Designing a minibinder against TsaE

The target was TsaE from Candidatus Omnitrophota, a protein involved in making the tRNA modification threonylcarbamoyladenosine. The sequence used may cover only one domain.

Target sequence: MTVKTFSIDETIRVGERLASLLNKGDIIALIGDLGAGKTIFVKGLAKGLGIIEYNYVNSPTFTIIKEYNARFPLYHFDVYRLDEHSFLDTIDYKKYFYSDGITVIEWADKIKDILPEKYLEIRIENIKENERKIDFLGHGKRYMDLVKNGQWAL

Starting binder, 65 residues: QRRFRIRETYLFRQKSNLSEEEVLDKFKEMLSEFLEEEYGLEFDDVEYELKRKGDNYYLILYVYR

Predicted structure:
């Protein structure tokens, strides 16, 4: 499923709409080049989850995990500075991936081999200026059904 | 259980043959200004883990807002 956005606010709203359909334990893998809009999408997710601190969502420079402790926890990973071996050797990722919170992973293609079997893949491409192309791919029945019924993204 | 709105996890790496104690002192020296400026914290009050893998030490630092 593919959606186009033409402003930052539109990208935030797509993330916000997705958040209303999420269940505890969901895994979201964000893939895209630097500046494509991954962190803006995460801000939308946080807003849609009712996280008041969603304005603190920014691109972590040295931070690899931000945990937003609310009734519906959000675990925001950015693995840009890591390779898969460093991640495996240092981070207790199973604590997050198999939890009752929602986990969102920027640069998830860098740790593809340790992602759960079932997750939602989101690829964001910069087309031009304010235009973004957002592609959704479900891994596993739940996420495939979510993508197939993609009316929420519009 | 510690109450927080946001927890941030940082990862730092240092290639070294020094002892764990010596490497920890180097991380202290490197991070003291950052911790004071960003969080108003001293390193001795910070929650962390130190791991060694091969020639690398990894400091996993946990800070709260």
């Amino acid at each position: 499923m593919t959606v186009k956005t033409f402003s930052i606010d539109e990208t935030i709203r797509v993330g916000e709409r997705l958040a209303s359909l999420l269940n505890k334990g969901d895994i979201i893998a964000l893939i895209g080049d630097l500046g494509a809009g991954k962190t803006i999408f995460v801000k939308g997710l946080a807003k849609g989850l009712g996280i008041i601190e969603y304005n603190y969502v920014n691109s972590p420079t040295f931070t690899i995990i931000k945990e937003y402790n609310a009734r519906f926890p959000l675990y925001h990973f950015d693995v840009y500075r890591l390779d898969e071996h460093s991640f495996l050797d240092t981070i207790d990722y199973k604590k997050y991936f198999y939890s009752d919170g929602i986990t969102v992973i920027e640069w998830a293609d860098k740790i593809k081999d340790i992602l759960p079997e079932k997750y939602l893949e989101i690829r964001i491409e910069n087309i031009k200026e304010n235009e973004r192309k957002i592609d959704f791919l479900g891994h596993g029945k739940r996420y495939m059904d979510l993508v197939k019924n993609g009316q929420w993204a519009l | 259980q510690r109450r927080f709105r946001i927890r941030e996890t940082y990862l730092f790496r240092q290639k070294s043959n020094l002892s764990e104690e010596e490497v920890l002192d180097k991380f202290k020296e490197m991070l003291s200004e950052f911790l004071e400026e960003e969080y108003g914290l001293e390193f001795d009050d910070v929650e962390y883990e130190l791991k060694r893998k091969g020639d690398n030490y990894y400091l996993i630092l946990y800070v709260y807002r």

The site centred on a target strand running from Ile64 to Tyr68, flanked by loop residues such as Glu53, Phe62 and Thr63 and helical ones such as Tyr56 and Thr90. The binder's first strand paired with it through backbone hydrogen bonds, while its other two strands reached the target's Asp89 and Thr90.

All structures and binding effects described here were computed, not measured. At each step, a script made several swaps in the template, the best binder so far, and the variant was compared with that template.

Step 1. R5K+R13G+Y58E ranked far worse than the starting template. The variant had no reliable pose. Binder Arg5 had formed a salt bridge with target Glu53, binder Tyr58 had rested on target Thr90, and binder Arg13 had made no steady contact. Lysine kept the positive charge, but glutamate replaced a packing ring with a negative one near target Asp89, a possible liability.

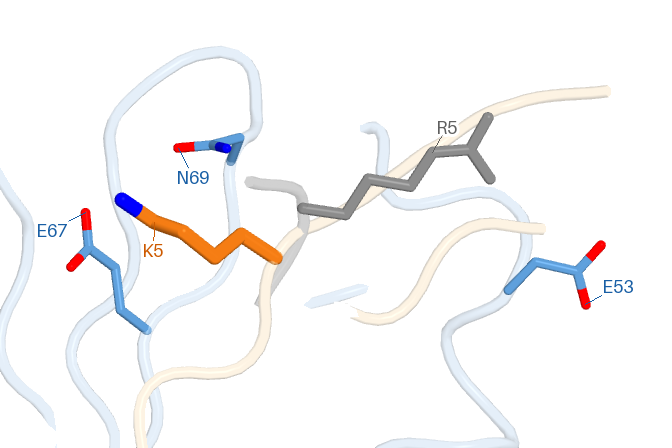
R5K near target Glu53, Glu67 and Asn69, with the old side chain gray, the new one orange and target residues blue. These views use one predicted model apiece and draw its polar contacts as dashes; only those that persist from model to model count as bonds in the text.

Step 2. With F4H+E38F, predicted affinity fell sharply, and no dependable pose emerged. Binder Phe4 had contributed only a backbone hydrogen bond to target Asn69, which histidine could also make, and binder Glu38 had no steady partner. These contacts did not explain the loss.

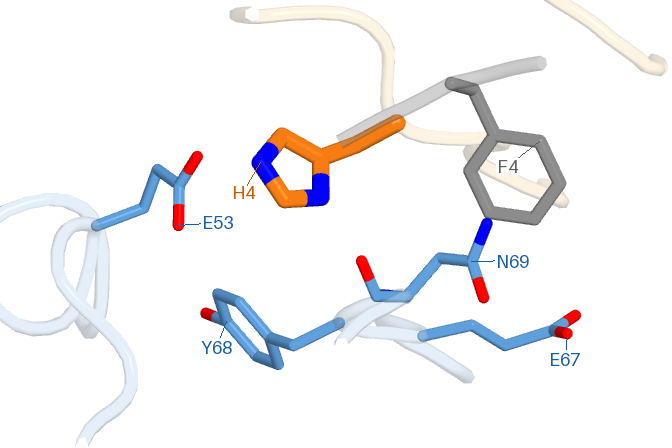
F4H, overlaid on the template's pose, near target Glu53, Tyr68 and Asn69.

Step 3. I6M+K53E+Y58L was a much poorer predicted binder. It could not be placed with confidence. Binder Ile6 had nestled against target Glu53, Tyr56 and Tyr68, where flexible methionine may have fitted less snugly. Binder Lys53 had lain against target Asp89, so reversing its charge may have caused repulsion. Leucine also removed the ring beside target Thr90.

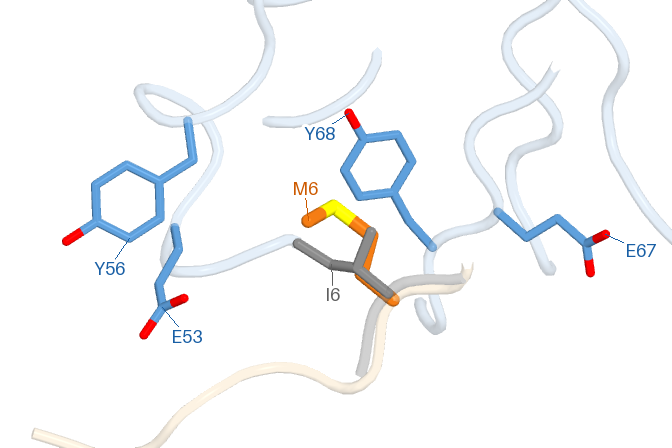
I6M among target Glu53, Tyr56 and Tyr68.

Step 4. R7L+K51R came out far behind in the prediction, with no settled pose. Binder Arg7 had paired its backbone with target Glu67, formed a salt bridge with it and hydrogen-bonded to target Tyr96. Leucine removed a like charge near target Lys95 but could make neither polar side-chain bond. Binder Lys51, which had bonded to the backbone of target Thr90, changed too, so the cause remained open.

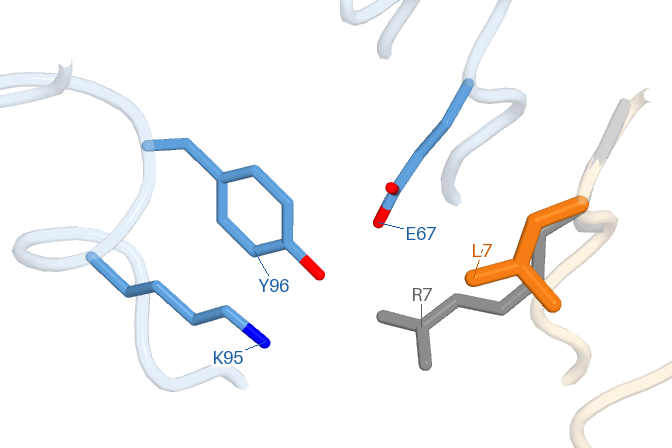
R7L near target Glu67, Lys95 and Tyr96.

Step 5. Y10W+K51E underperformed badly in silico. Its placement was uncertain. Binder Tyr10 had packed against target Phe62 and Thr63 and hydrogen-bonded to the latter, and tryptophan may have been too bulky there. Glutamate at binder position 51 could not donate lysine's hydrogen bond to the backbone of target Thr90.

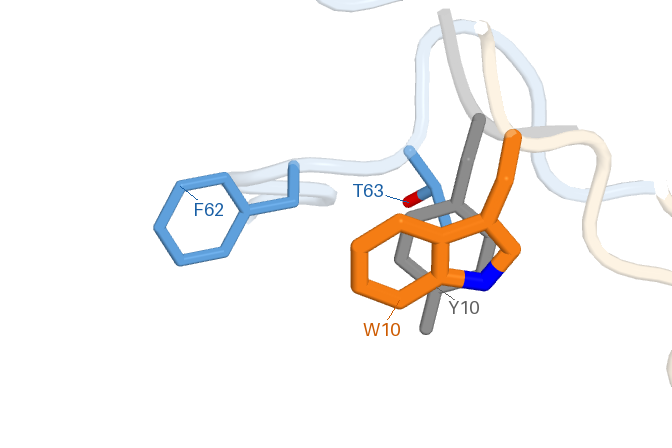
Y10W beside target Phe62 and Thr63.

Step 6. F34Y+E38F+R65V ranked better and became the template. None of the old residues had touched the target steadily, but in a shifted pose all the new ones did. Binder Tyr34 hydrogen-bonded to target Asn58 and leaned on Pro60, binder Phe38 covered target Tyr56 and Asn58, and binder Val65 met target Glu53 and Tyr56. Binder Met30 and Tyr39 also reached target Phe62 and Tyr56, respectively. Replacing charges with nonpolar surface around that tyrosine probably helped, outweighing the lost salt bridge from binder Arg5 to target Glu53. E38F had also been in step 2, so its effect apparently depended on its companions.

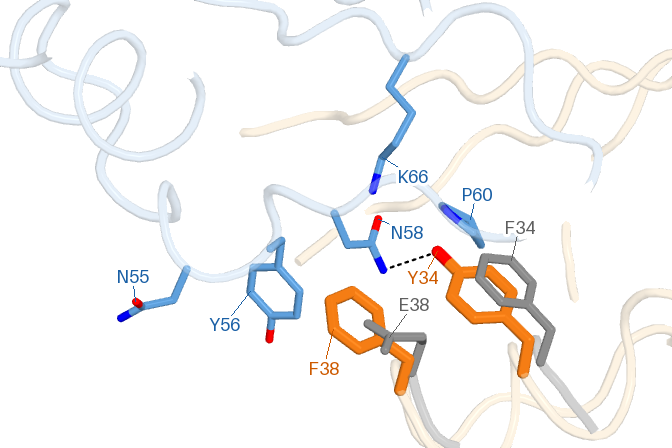
E38F and F34Y near target Tyr56, Asn58 and Pro60, with the old binder overlaid on the new pose.

Step 7. Predicted affinity increased with F4H+Y58A+Y62D, and all three swaps were carried forward. Binder His4 kept phenylalanine's contact with target Glu53 and added Ile52; a polar ring plausibly suited this partly charged spot. Binder Ala58 gave up tyrosine's packing and hydrogen bond at target Thr90, and binder position 62 made no steady contact either way. Binder Thr9 and Leu11 gained packing on target Ile65 and Leu82, respectively, suggesting a better-seated strand, although the salt bridge from binder Arg7 to target Glu67 disappeared.

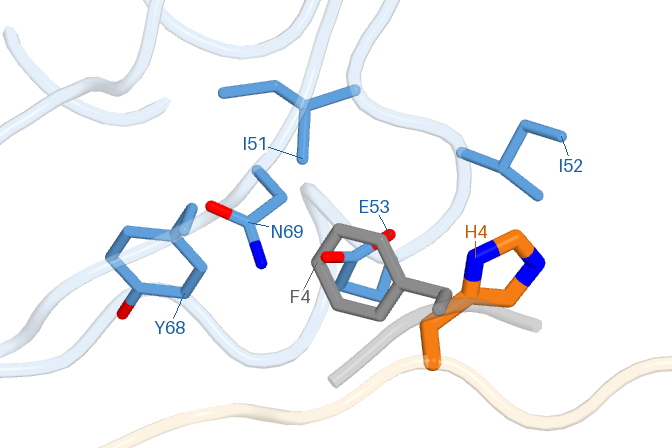
F4H near target Ile52, Glu53 and Tyr68.

Step 8. R7L+R13Y+M30Y ranked far below the template and lacked a credible pose. Binder Arg7 had still lain along target Glu67, where leucine offered no complementary charge. Binder Met30 had touched target Phe62, which a rigid tyrosine might have crowded, while binder Arg13 had only grazed target Ser86.

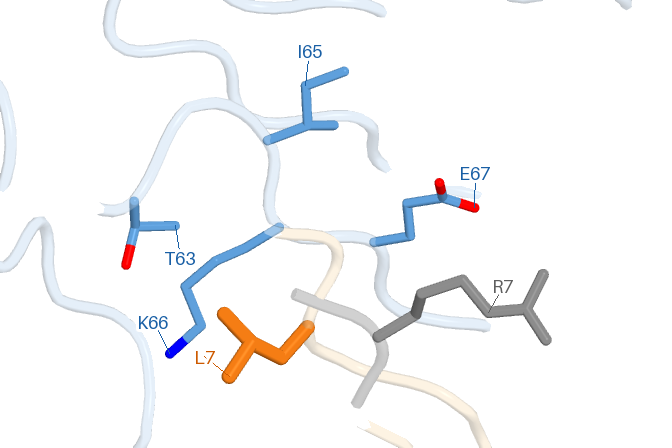
R7L, overlaid on the template's pose, near target Ile65, Lys66 and Glu67.

Step 9. For E8Q+Y10R+L11Y+K53F, predicted affinity decreased steeply. Neutral binder Gln8 still touched target Lys66 but lost the salt bridge. Binder Arg10 bonded to the backbones of target Phe62 and Thr63 without tyrosine's packing on Phe62. Binder Tyr11 left target Ile64 and Leu82 and reached Ile65 and Asp92, while binder Phe53 lost lysine's contact with target Thr90. Backbone pairing between binder Thr9 and target Ile64 also broke, hinting that the larger residue at position 11 had displaced the strand.

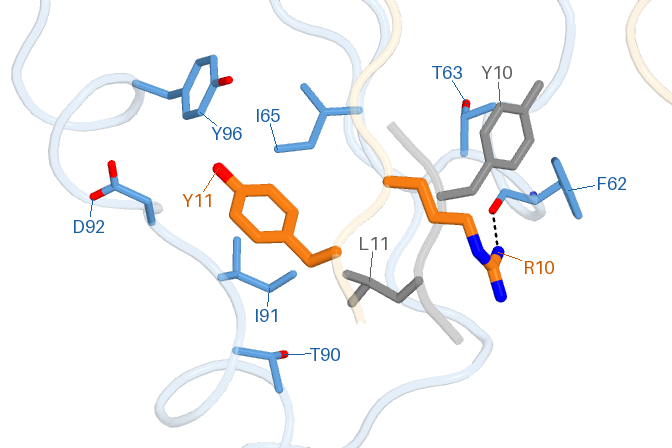
L11Y and Y10R near target Phe62, Thr63, Ile65, Thr90 and Asp92.

Step 10. E8D+Y39W+K53E fell far behind in the prediction. No trustworthy pose remained. Target Lys66 had been held by a salt bridge from binder Glu8 and a hydrogen bond from binder Tyr39. Aspartate was shorter and tryptophan lacked the hydroxyl, so both links may have suffered. Binder Lys53, then resting on target Thr90, also became acidic near target Asp89.

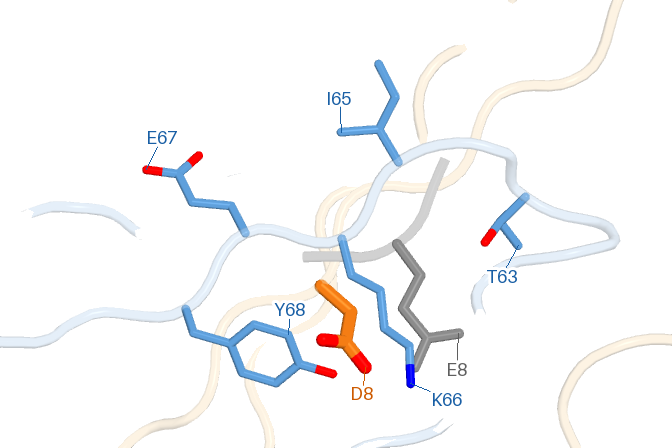
E8D near target Thr63, Lys66 and Tyr68.

Step 11. H4R+R7D+M30V made a far poorer predicted binder, without a well-defined pose. Aspartate at binder position 7 would have faced the like charge of target Glu67, a plausible cause. The other swaps replaced binder His4, which had packed on target Ile52 and Glu53, and shortened binder Met30, which had reached target Phe62.

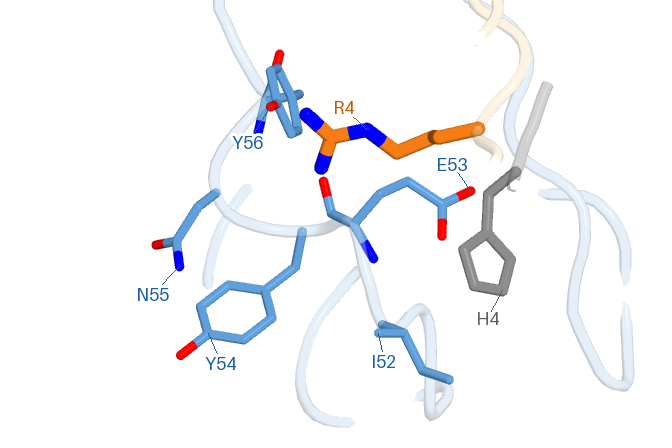
H4R, overlaid on the template's pose, near target Ile52, Glu53 and Tyr56.

Step 12. R5K+F38L+L61I left predicted affinity essentially unchanged, and the template stayed. Binder Lys5, like the arginine, only brushed the target around Glu67 and Asn69. Binder Leu38 kept target Tyr56 but lost Asn58, and binder position 61 remained out of contact. Binder Leu11 traded target Leu82 and Thr90 for Phe87. A nonpolar side chain, aromatic or not, seemed adequate at position 38.

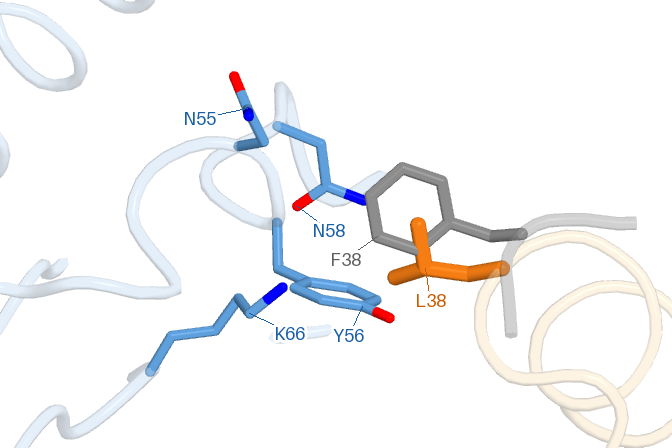
F38L near target Tyr56, Asn58 and Lys66.

Step 13. Y10H+L11V outperformed the template in silico and replaced it. Binder His10 preserved tyrosine's packing on target Phe62 and Thr63 and its hydrogen bond to Thr63. Binder Val11 kept target Ile64, gave up Leu82, Thr90 and Ile91, and gained a backbone hydrogen bond with target Phe62. Smaller side chains, with valine's preference for strands, may have let the backbones pair more closely, though neither swap was tested alone.

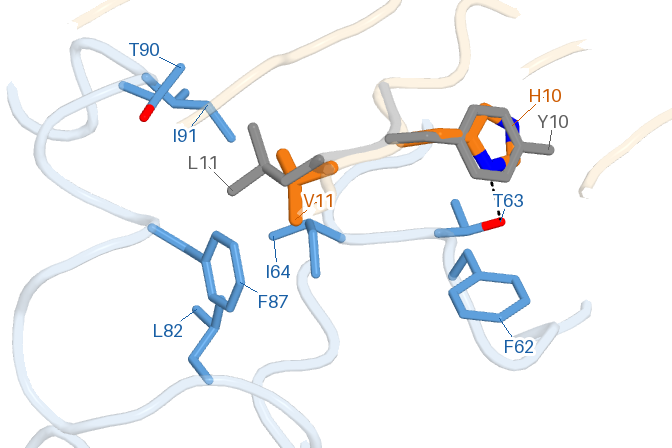
L11V and Y10H near target Phe62, Thr63, Ile64, Leu82 and Thr90.

Step 14. R13Y+Y39T+K53H+A58I ranked much worse. Binder Tyr13 gained packing on target Arg81 and Leu82, binder Ile58 settled on target Thr90, and binder His53, like lysine, hardly reached target Asp89. However, binder Thr39 lost tyrosine's bond to target Lys66 and most of its contact with Tyr56. Binder Tyr34 and Phe38 both let go of target Asn58, so a loosened helix may have cost more than the new packing supplied.

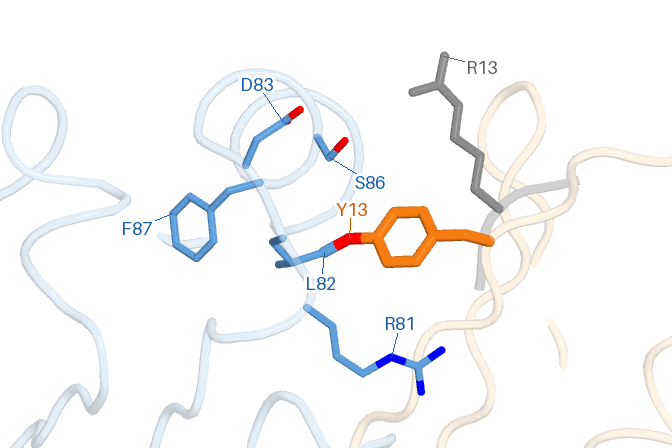
R13Y near target Arg81, Leu82 and Ser86.

Step 15. Predicted affinity dropped heavily with R5D+I6V+V11I. Binder Asp5 lost arginine's hydrogen bond to target Asn69 and brought negative charge near Glu67. The shorter binder Val6 held target Tyr68 but no longer reached Glu53 or Tyr56. Binder Ile11 added target Thr90 but lost the backbone bond with Phe62, consistent with a preference for a compact residue there. The bond from binder Tyr34 to target Asn58 went too.

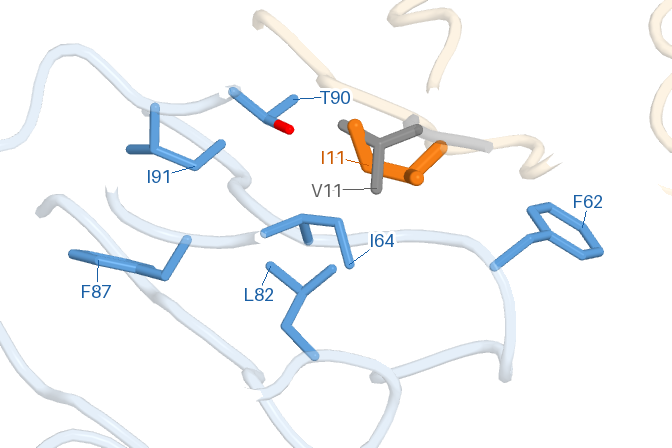
V11I near target Phe62, Ile64 and Thr90.

Step 16. R13E+K15A+Y57F+A58V came out ahead in the prediction and became the template. Where arginine had only skimmed target Ser86, binder Glu13 hydrogen-bonded to it and packed on Leu82; a negative charge may also have suited nearby target Arg81. Binder positions 15 and 57 stayed out of contact, and binder Val58, like alanine, scarcely met target Thr90. Binder His10 moved its hydrogen bond from target Thr63 to the Phe62 backbone, and binder Val11 moved its backbone bond from target Phe62 to Arg81. Glu13 was the most visible contributor, but it was not isolated.

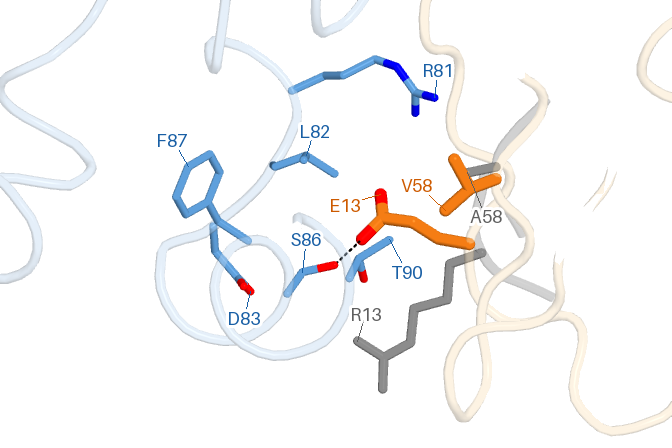
R13E and A58V near target Arg81, Leu82, Ser86 and Thr90.

Step 17. R7L+E13D+Y34V underperformed by a wide margin in silico and had no convincing pose. Leucine again replaced binder Arg7 beside target Glu67. Binder Asp13 may have been too short to reach target Ser86, and binder Val34 lacked the hydroxyl and ring that had engaged target Asn58, Pro60 and Phe62.

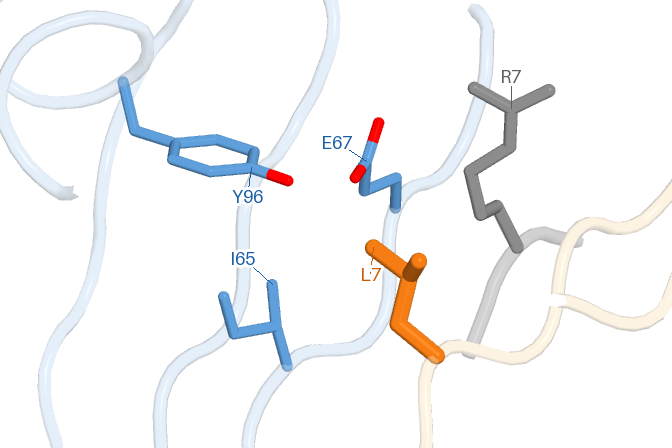
R7L, overlaid on the template's pose, near target Ile65, Glu67 and Tyr96.

The best design was the template from step 16, which accumulated the swaps of steps 6, 7, 13 and 16. It ranked far better than the start, and its interface was predicted with confidence.

Final binder: QRRHRIRETHVFEQASNLSEEEVLDKFKEMLSEYLEEFYGLEFDDVEYELKRKGDNFVLILDVYV

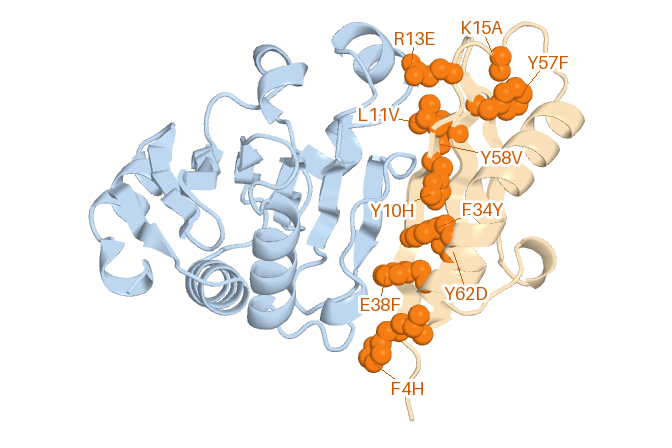
The whole final complex, with the target pale blue, the binder pale orange and side chains that differ from the start as orange spheres.

Because swaps always came in groups, the preferences at single positions remained inferences. Above all, the predictions favored a binder strand paired with target Ile64, Ile65 and Glu67. Along it, they favored isoleucine at position 6 against target Tyr56 and Tyr68, arginine at 7 beside target Glu67, and glutamate at 8 for target Lys66. Modest rings suited positions 4 and 10, compact valine suited 11 against target Ile64, and glutamate at 13 reached target Leu82 and Ser86.

They also favored a second contact surface around target Tyr56. This used binder tyrosines at 34 and 39, bonding to target Asn58 and Lys66 respectively, with phenylalanine or leucine at 38 and valine at 65.

The changes to avoid, judging by the variants that ranked far worse, were replacing binder Arg7 or Glu8, shortening binder Ile6, putting bulkier residues at 10 or 11, removing the tyrosines at 34 or 39, and placing acids at 5, 7, 51 or 53.